# Designing a minibinder for a ricin-type domain from Actinoplanes

A single phenylalanine stands out at this site, on a strand near a loop rich in glycine, alanine and valine. The target is a RICIN domain-containing protein from Actinoplanes, possibly just one domain of it, and the binder is a helical miniprotein of 64 residues.

Target sequence: MVPPAADRVGRILGVGGLCLDLNGAVAVDDNHIQVFTCNDTAAQRWTVAADGTLRVMGKCAVAADDGTVRITGCDGRPAAQWRAGGNGTLLQLATGDCLTDPGSGTRSGTGVRIEDCSGAERQRWQLP

Starting binder: QKFTLKEILKGLKYAKENSDKENVRKYAEKNLDEIKKAKSPQAYAEEKSEQLNGFLEYLIAKLQ

Predicted complex (target, then binder):
Amino acid sequence: MVPPAADRVGRILGVGGLCLDLNGAVAVDDNHIQVFTCNDTAAQRWTVAADGTLRVMGKCAVAADDGTVRITGCDGRPAAQWRAGGNGTLLQLATGDCLTDPGSGTRSGTGVRIEDCSGAERQRWQLP
Amino acid sequence: QKFTLKEILKGLKYAKENSDKENVRKYAEKNLDEIKKAKSPQAYAEEKSEQLNGFLEYLIAKLQ
């Protein structure tokens, strides 16, 4: 079995060249994750952690019941577990769904969601 | 680079007074209130350093 990779830090690029972004850089639980024009700030500096979490500004990305993606404390919950798949997908382990830009890279400020994995470009991400 | 307490206070006051986003204004106001109540404003800022420094990065980027 391959040992876990080290943490990797950097931007996460979606279709259309938008960056995964913490809305408003407000690191308060339940604030949402979006795609946004890349701006090289802490709100777009992600840690793709060896423990399977995606971290930004000290918080963990979590799939919410309504299909949105938000931040929470990094407390080990299954809804905060992500895996990089083939073809650039980011799989949410608790649901089997894929991280998705529903705007397909056309609109800065679009909230990301989890949706059925389809192979679409709006579900493809470049990791650091 | 860490921002100093002085810079953090200036940024929070700016955001409270000038941001067009309600969540940003409320976050700024809350932190200003907590700093006023804190026995050690410096210790408060250091405890929340990652969050406050990231927030100030965002504010500076918007001034571009």
């Amino acid at each position: 079995m391959v040992p876990p990779a080290a943490d990797r830090v950097g931007r996460i690029l979606g279709v259309g060249g938008l960056c995964l972004d913490l809305n408003g850089a407000v690191a308060v639980d339940d604030n949402h994750i979006q795609v946004f024009t890349c701006n090289d700030t802490a709100a777009q500096r992600w840690t793709v952690a060896a423990d399977g979490t995606l971290r930004v500004m000290g918080k963990c990305a979590v799939a919410a019941d309504d299909g949105t993606v938000r931040i929470t404390g990094c407390d080990g919950r299954p809804a905060a577990q992500w895996r990089a798949g083939g073809n650039g997908t980011l799989l949410q382990l608790a649901t089997g769904d894929c991280l998705t830009d529903p705007g397909s890279g056309t609109r800065s400020g679009t909230g990301v969601r989890i949706e059925d994995c389809s192979g679409a470009e709006r579900q493809r991400w470049q990791l650091p | 680079q860490k921002f100093t307490l002085k810079e953090i206070l200036k940024g929070l006051k700016y955001a409270k007074e000038n941001s067009d986003k309600e969540n940003v204004r409320k976050y700024a106001e809350k932190n200003l209130d907590e700093i006023k109540k804190a026995k050690s404003p410096q210790a408060y800022a250091e405890e929340k350093s990652e969050q406050l420094n990231g927030f100030l990065e965002y504010l500076i980027a918007k001034l571009q």

All structures and outcomes here come from computation, and none has been measured in a lab.

At the start, the binder's Y27, on helix 2, rests against target V26 and V28, while its loop residue K21 hydrogen bonds to target N23. On helix 3, E50 and Q51 reach the region of target M57, E57 forms a salt bridge with target R45, and Y58 lies over target G24 and A25. Each design modifies the best design so far and is judged against it.

## 1. K to A at position 21, Y to R at position 27

This pair of substitutions is predicted to bind worse, and the binder can no longer be placed reliably on the target. Alanine cannot make K21's hydrogen bond to target N23, and arginine puts a flexible, charged chain where Y27's ring covered target V26 and V28. Either loss could be responsible, so the starting design stays.

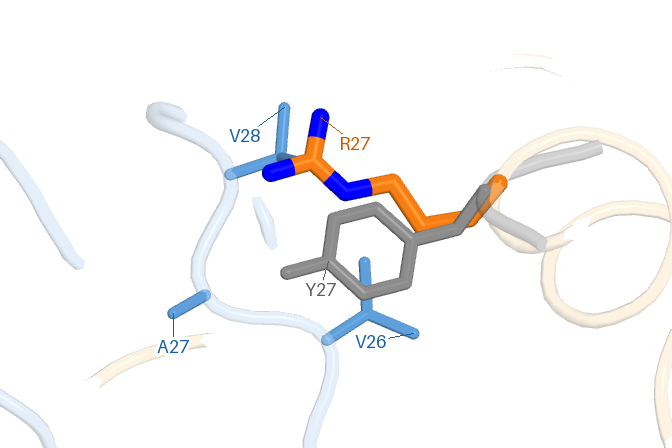
Y to R at position 27, laid onto the earlier design's pose near target V26, A27 and V28, with the old side chain gray, the new one orange and target residues blue. Dashes in these pictures mark polar contacts in a single prediction; the text follows the consensus of the predictions, so the two can differ.

## 2. N to V at position 23, A to L at position 45

Together these substitutions are expected to help a great deal. The binder's N23, on helix 2, only grazed target N23, V26 and N31, whereas valine settles against target V26. Position 45, on helix 3, makes no lasting target contact as either alanine or leucine. Elsewhere, binder F55 moves onto target A25 and V26, and binder Q51 loses its hydrogen bond to the backbone of target M57.

More nonpolar contact around target V26 is a plausible explanation, but leucine could also contribute through the binder's own fold, and the two effects cannot be separated. Both substitutions carry forward.

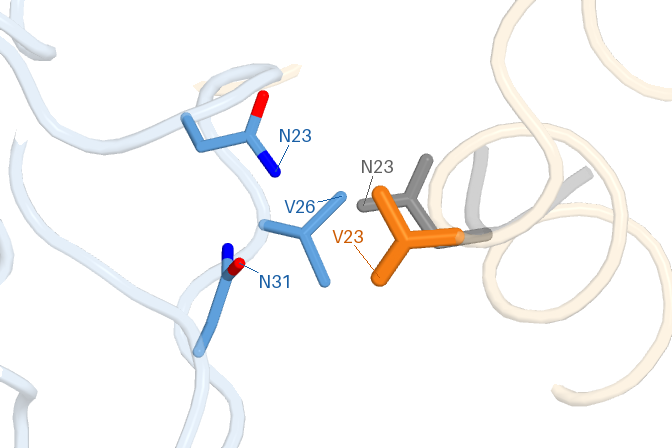
N to V at binder position 23, with target N23, V26 and N31.

## 3. Y to R at position 27, F to L at position 55

Predicted binding is much worse with this combination, and no dependable complex emerges. It removes two aromatic rings from the same patch: Y27 from target V26 and V28, and F55, on helix 3, from target A25 and V26. Leucine is still hydrophobic but smaller, while arginine is a poor chemical match for valines. Arginine again arrives with a second substitution, so its share is unknown.

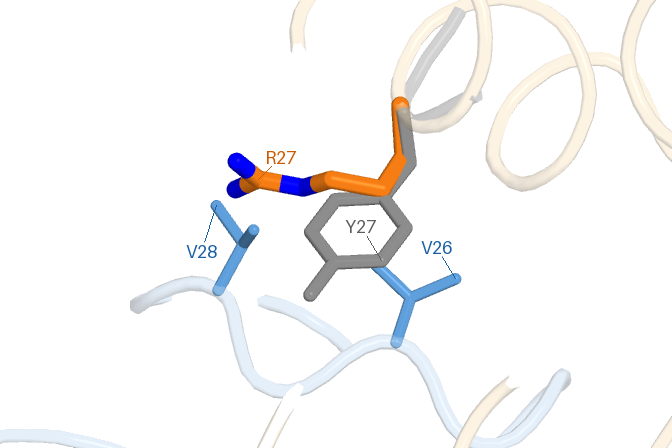
Y to R at position 27, laid onto the earlier design's pose beside target V26 and V28.

## 4. V to Q at position 24, G to Y at position 54

These two substitutions are expected to hurt badly, leaving the binder's position uncertain. Binder V24, on helix 2, sat against target G24, and G54, on helix 3, skimmed target A25, A42 and M57. Tyrosine may be too large for the space a glycine occupied, or polar glutamine may spoil the close fit that valine made. Neither is kept.

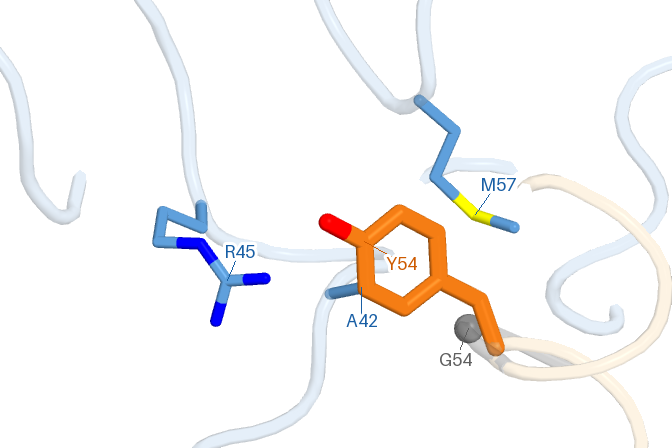
G to Y at position 54, with target A42, R45 and M57.

## 5. K to Y at position 21

Tyrosine in this binder loop is predicted to bind far worse, with no trustworthy arrangement of the two proteins. The lysine it replaces hydrogen bonded to target N23. A rigid ring probably cannot follow the same path as a long, flexible chain, and the positive charge is gone too.

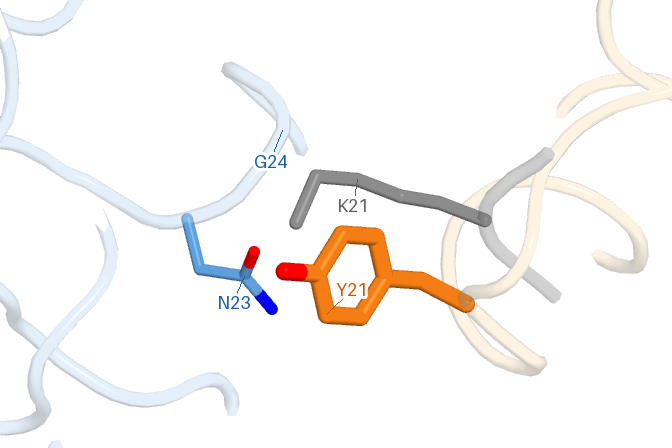
K to Y at position 21, with target N23 and G24.

## 6. Y to R at position 58

A large drop in predicted binding follows this substitution, and the model cannot settle on a placement. Binder Y58 lay across target G24 and A25. Such small residues leave the backbone accessible, offering a surface that a flat ring can cover. Arginine has the reach, but probably not the right shape or polarity.

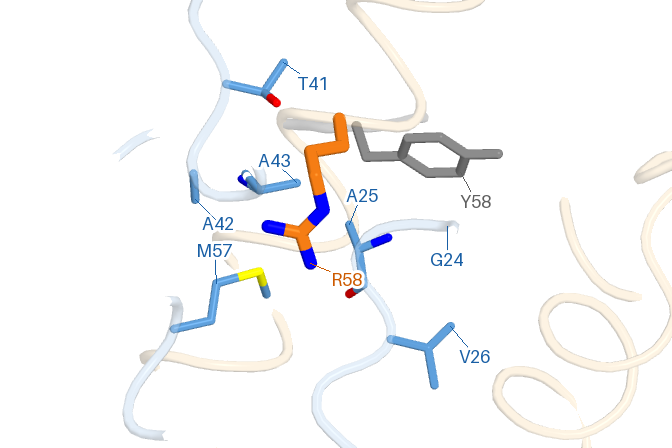
Y to R at position 58, laid onto the earlier design's pose near target G24, A25, T41 and A43.

## 7. V to W at position 23

This substitution is expected to hurt severely, and the modelled complex becomes unreliable. Binder V23 made a compact contact with target V26. Tryptophan is also hydrophobic, so the likely problem is bulk: its double ring may not fit without pushing helix 2 away from the target.

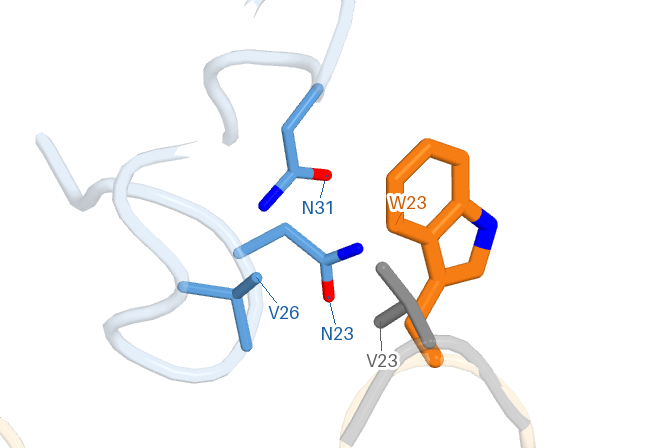
V to W at binder position 23, with target N23, V26 and N31.

## 8. G to A at position 54

The alanine design is predicted to bind better and becomes the best design so far. Like the glycine, A54 only brushes target A25, A42 and M57, so its own contacts do not explain the gain.

The differences appear elsewhere. Binder Y58 now lies against target D21 and hydrogen bonds to it, and binder V23 shifts from target V26 to N31. Meanwhile, binder K21 lets go of target N23, and binder V24 leaves target G24. Alanine favors a helix much more than glycine does, so it may steady helix 3 and subtly reseat the binder.

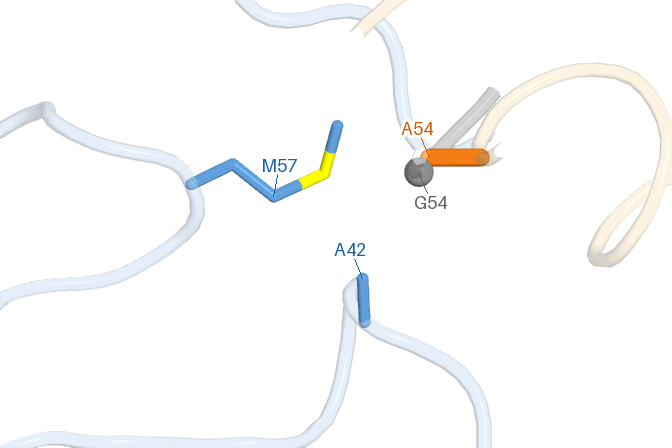
G to A at position 54, with target A42 and M57.

## 9. Y to W at position 27

Tryptophan here is expected to help substantially. It touches the same target residues as the tyrosine, V26 and V28, but its broader ring can presumably cover more of their nonpolar surface.

The surroundings adjust as well. Binder K21 comes to rest on target H32, binder V24 meets target V26, and binder Q51 hydrogen bonds to the backbone of target A25, while binder F55 eases off V26. W27 joins V23, L45 and A54 in the best design so far.

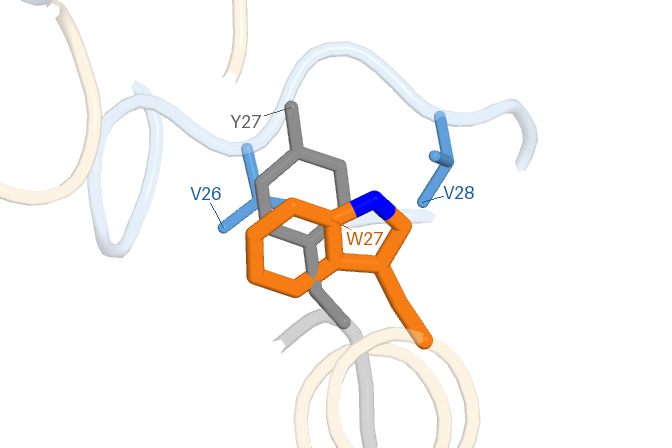
Y to W at position 27, with target V26 and V28.

## 10. Y to M at position 58

With methionine, the design is predicted to bind much worse. By now binder Y58 hydrogen bonds to target D21 and Q34 and nestles against target D21, G24, A25, T41 and A43. Methionine keeps the contacts with G24, A25 and T41 but loses the rest. Binder Q51 also loses its hold on target A25, V26 and A27.

Together with the arginine result, this suggests that a long side chain is not enough. Tyrosine supplies both a flat ring and a hydroxyl for the polar residues beyond it.

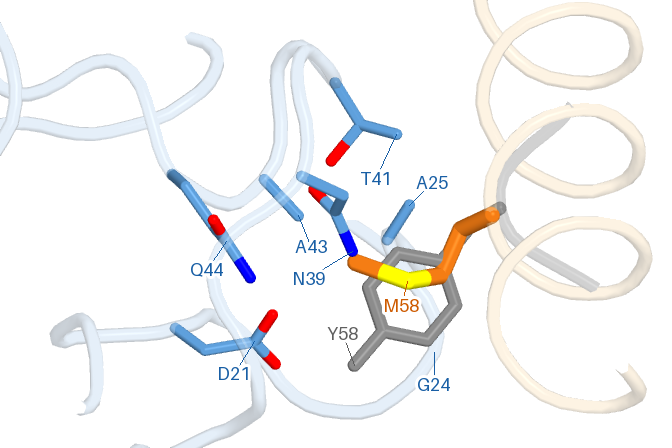
Y to M at position 58, with target D21, G24, A25, T41 and A43.

## 11. D to W at position 20

This loop substitution is expected to hurt. Binder D20 had only a glancing contact with target N23, whereas tryptophan lies against target G24, and binder V24 gains a contact with target N23. The added contacts do not account for the decline. Aspartate may suit the shape of the binder's loop better, and it stays.

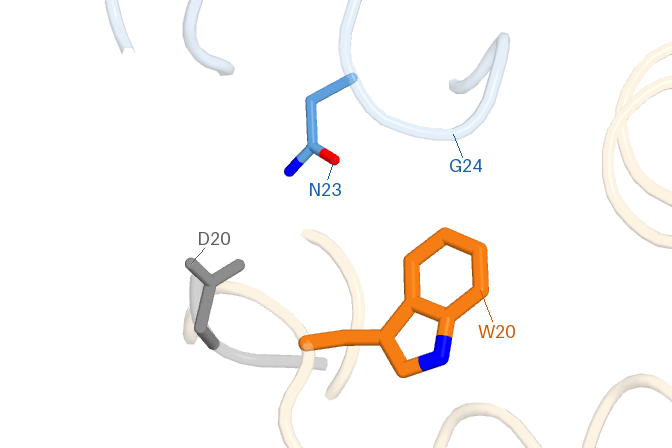
D to W at position 20, with target N23 and G24.

## 12. F to D at position 55

Aspartate is predicted to weaken binding sharply, and the binder has no convincing placement. At this stage binder F55 only lightly touches target G24, A25 and V26, which might make it look dispensable. However, a negative charge is costly to bury beside a nonpolar loop, and the ring may also support the packing of the binder's own helices.

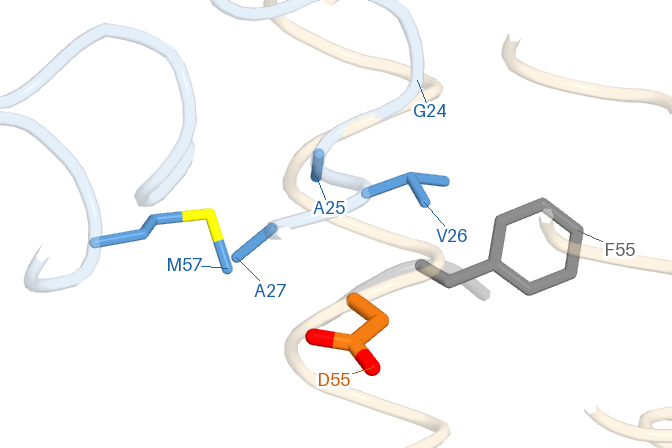
F to D at position 55, laid onto the earlier design's pose near target G24, A25 and V26.

## 13. Y to F at position 58, A to K at position 61

The double substitution is predicted to bind far worse. Phenylalanine keeps the ring's contacts with target D21, G24, A25, T41 and A43 and adds target F36, but it cannot hydrogen bond to target D21 or Q34. Further along helix 3, A61 touched target N39, while lysine touches target T41 instead. Binder Q51 again detaches from target A25, V26 and A27.

The missing hydroxyl is an attractive explanation because it fits the methionine result, but the lysine may share the blame.

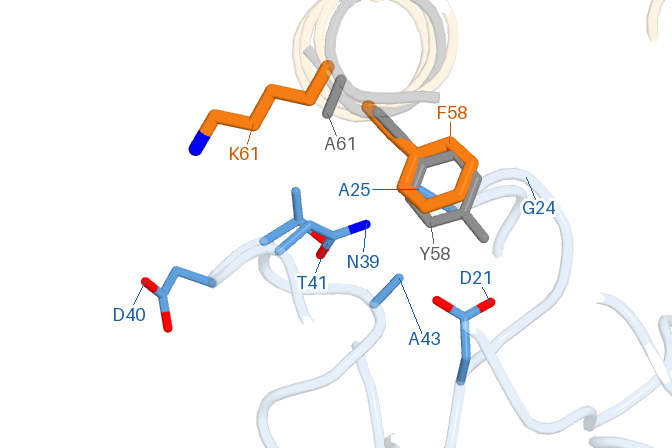
Y to F at position 58 and A to K at position 61, with target D21, G24, A25, N39, T41 and A43.

## 14. W to V at position 27

Valine is expected to hurt greatly, and the prediction no longer supports a definite complex. Binder W27 spanned target V26 and V28, which a short, branched side chain probably cannot do. With tryptophan ahead of tyrosine and valine far behind tryptophan, this position seems to need breadth as well as hydrophobicity.

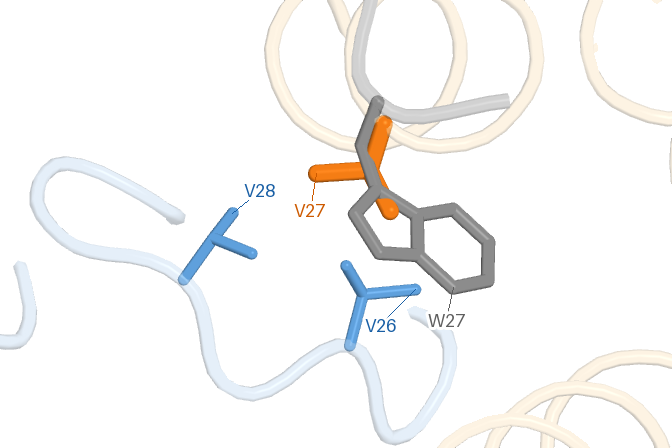
W to V at position 27, laid onto the earlier design's pose beside target V26 and V28.

## 15. Q to K at position 51

Predicted binding is essentially unchanged. Binder Q51 hydrogen bonded to the backbone of target A25 and A27 and leaned on target V26, whereas lysine merely grazes A27. Those bonds may add little over the ones the same groups could make with water. This also suggests that losing them was not the main problem in designs 10 and 13. With no gain from lysine, glutamine stays.

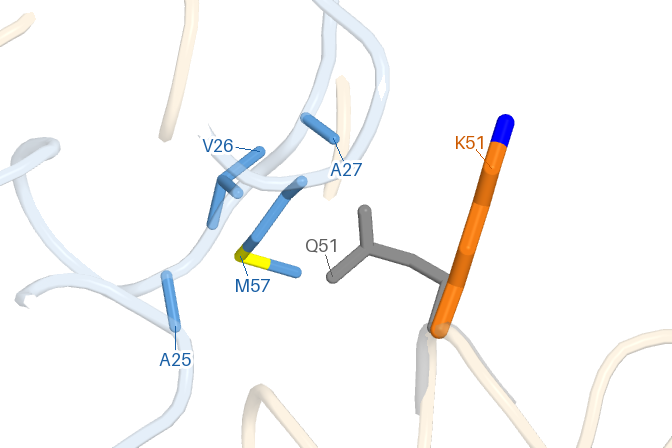
Q to K at position 51, with target A25, V26, A27 and M57.

## 16. A to G at position 54

Restoring glycine is expected to hurt. Binder A54 lightly touched target A25 and M57, and glycine retains only a faint contact with A25. Binder Q51 loses its contacts with target A25, V26 and A27, though design 15 suggests this is more symptom than cause. The result agrees with design 8: alanine is preferred with either tyrosine or tryptophan at position 27, plausibly because it firms up the helix.

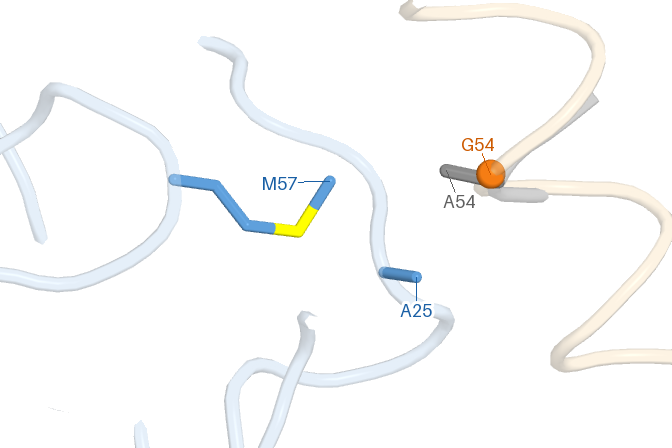
A to G at position 54, with target A25 and M57.

## What this target wants from a binder

The best design overall is design 9, which is predicted to bind far better than the start and has a confidently modelled interface. It carries N to V at position 23, Y to W at position 27, A to L at position 45 and G to A at position 54.

Final binder: QKFTLKEILKGLKYAKENSDKEVVRKWAEKNLDEIKKAKSPQAYLEEKSEQLNAFLEYLIAKLQ

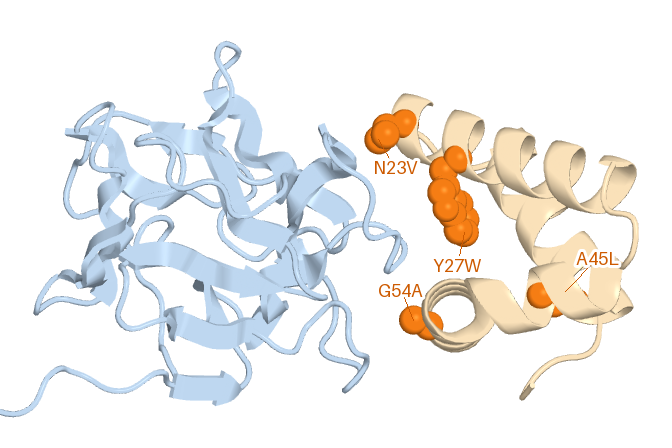
The whole final complex, with the target pale blue, the binder pale orange and the side chains that differ from the start as orange spheres.

The predictions favor two aromatic anchors on the binder. Position 27 does best with a broad tryptophan over target V26 and V28. Position 58 does best with tyrosine, whose ring covers target G24 and A25 while its hydroxyl reaches target D21 and Q34.

Around these, the models favor compact valines at positions 23 and 24, against target N31 and V26, although neither valine's benefit is isolated. They also favor lysine at 21 beside target H32, alanine at 54 and phenylalanine at 55. Binder A61 and K62 complete the interface at target N39 and F36, and position 51 accepts glutamine or lysine.

The predictions argue against shrinking either anchor, placing bulky rings at binder positions 20, 21 or 23, leaving glycine at 54, or putting a negative charge at 55.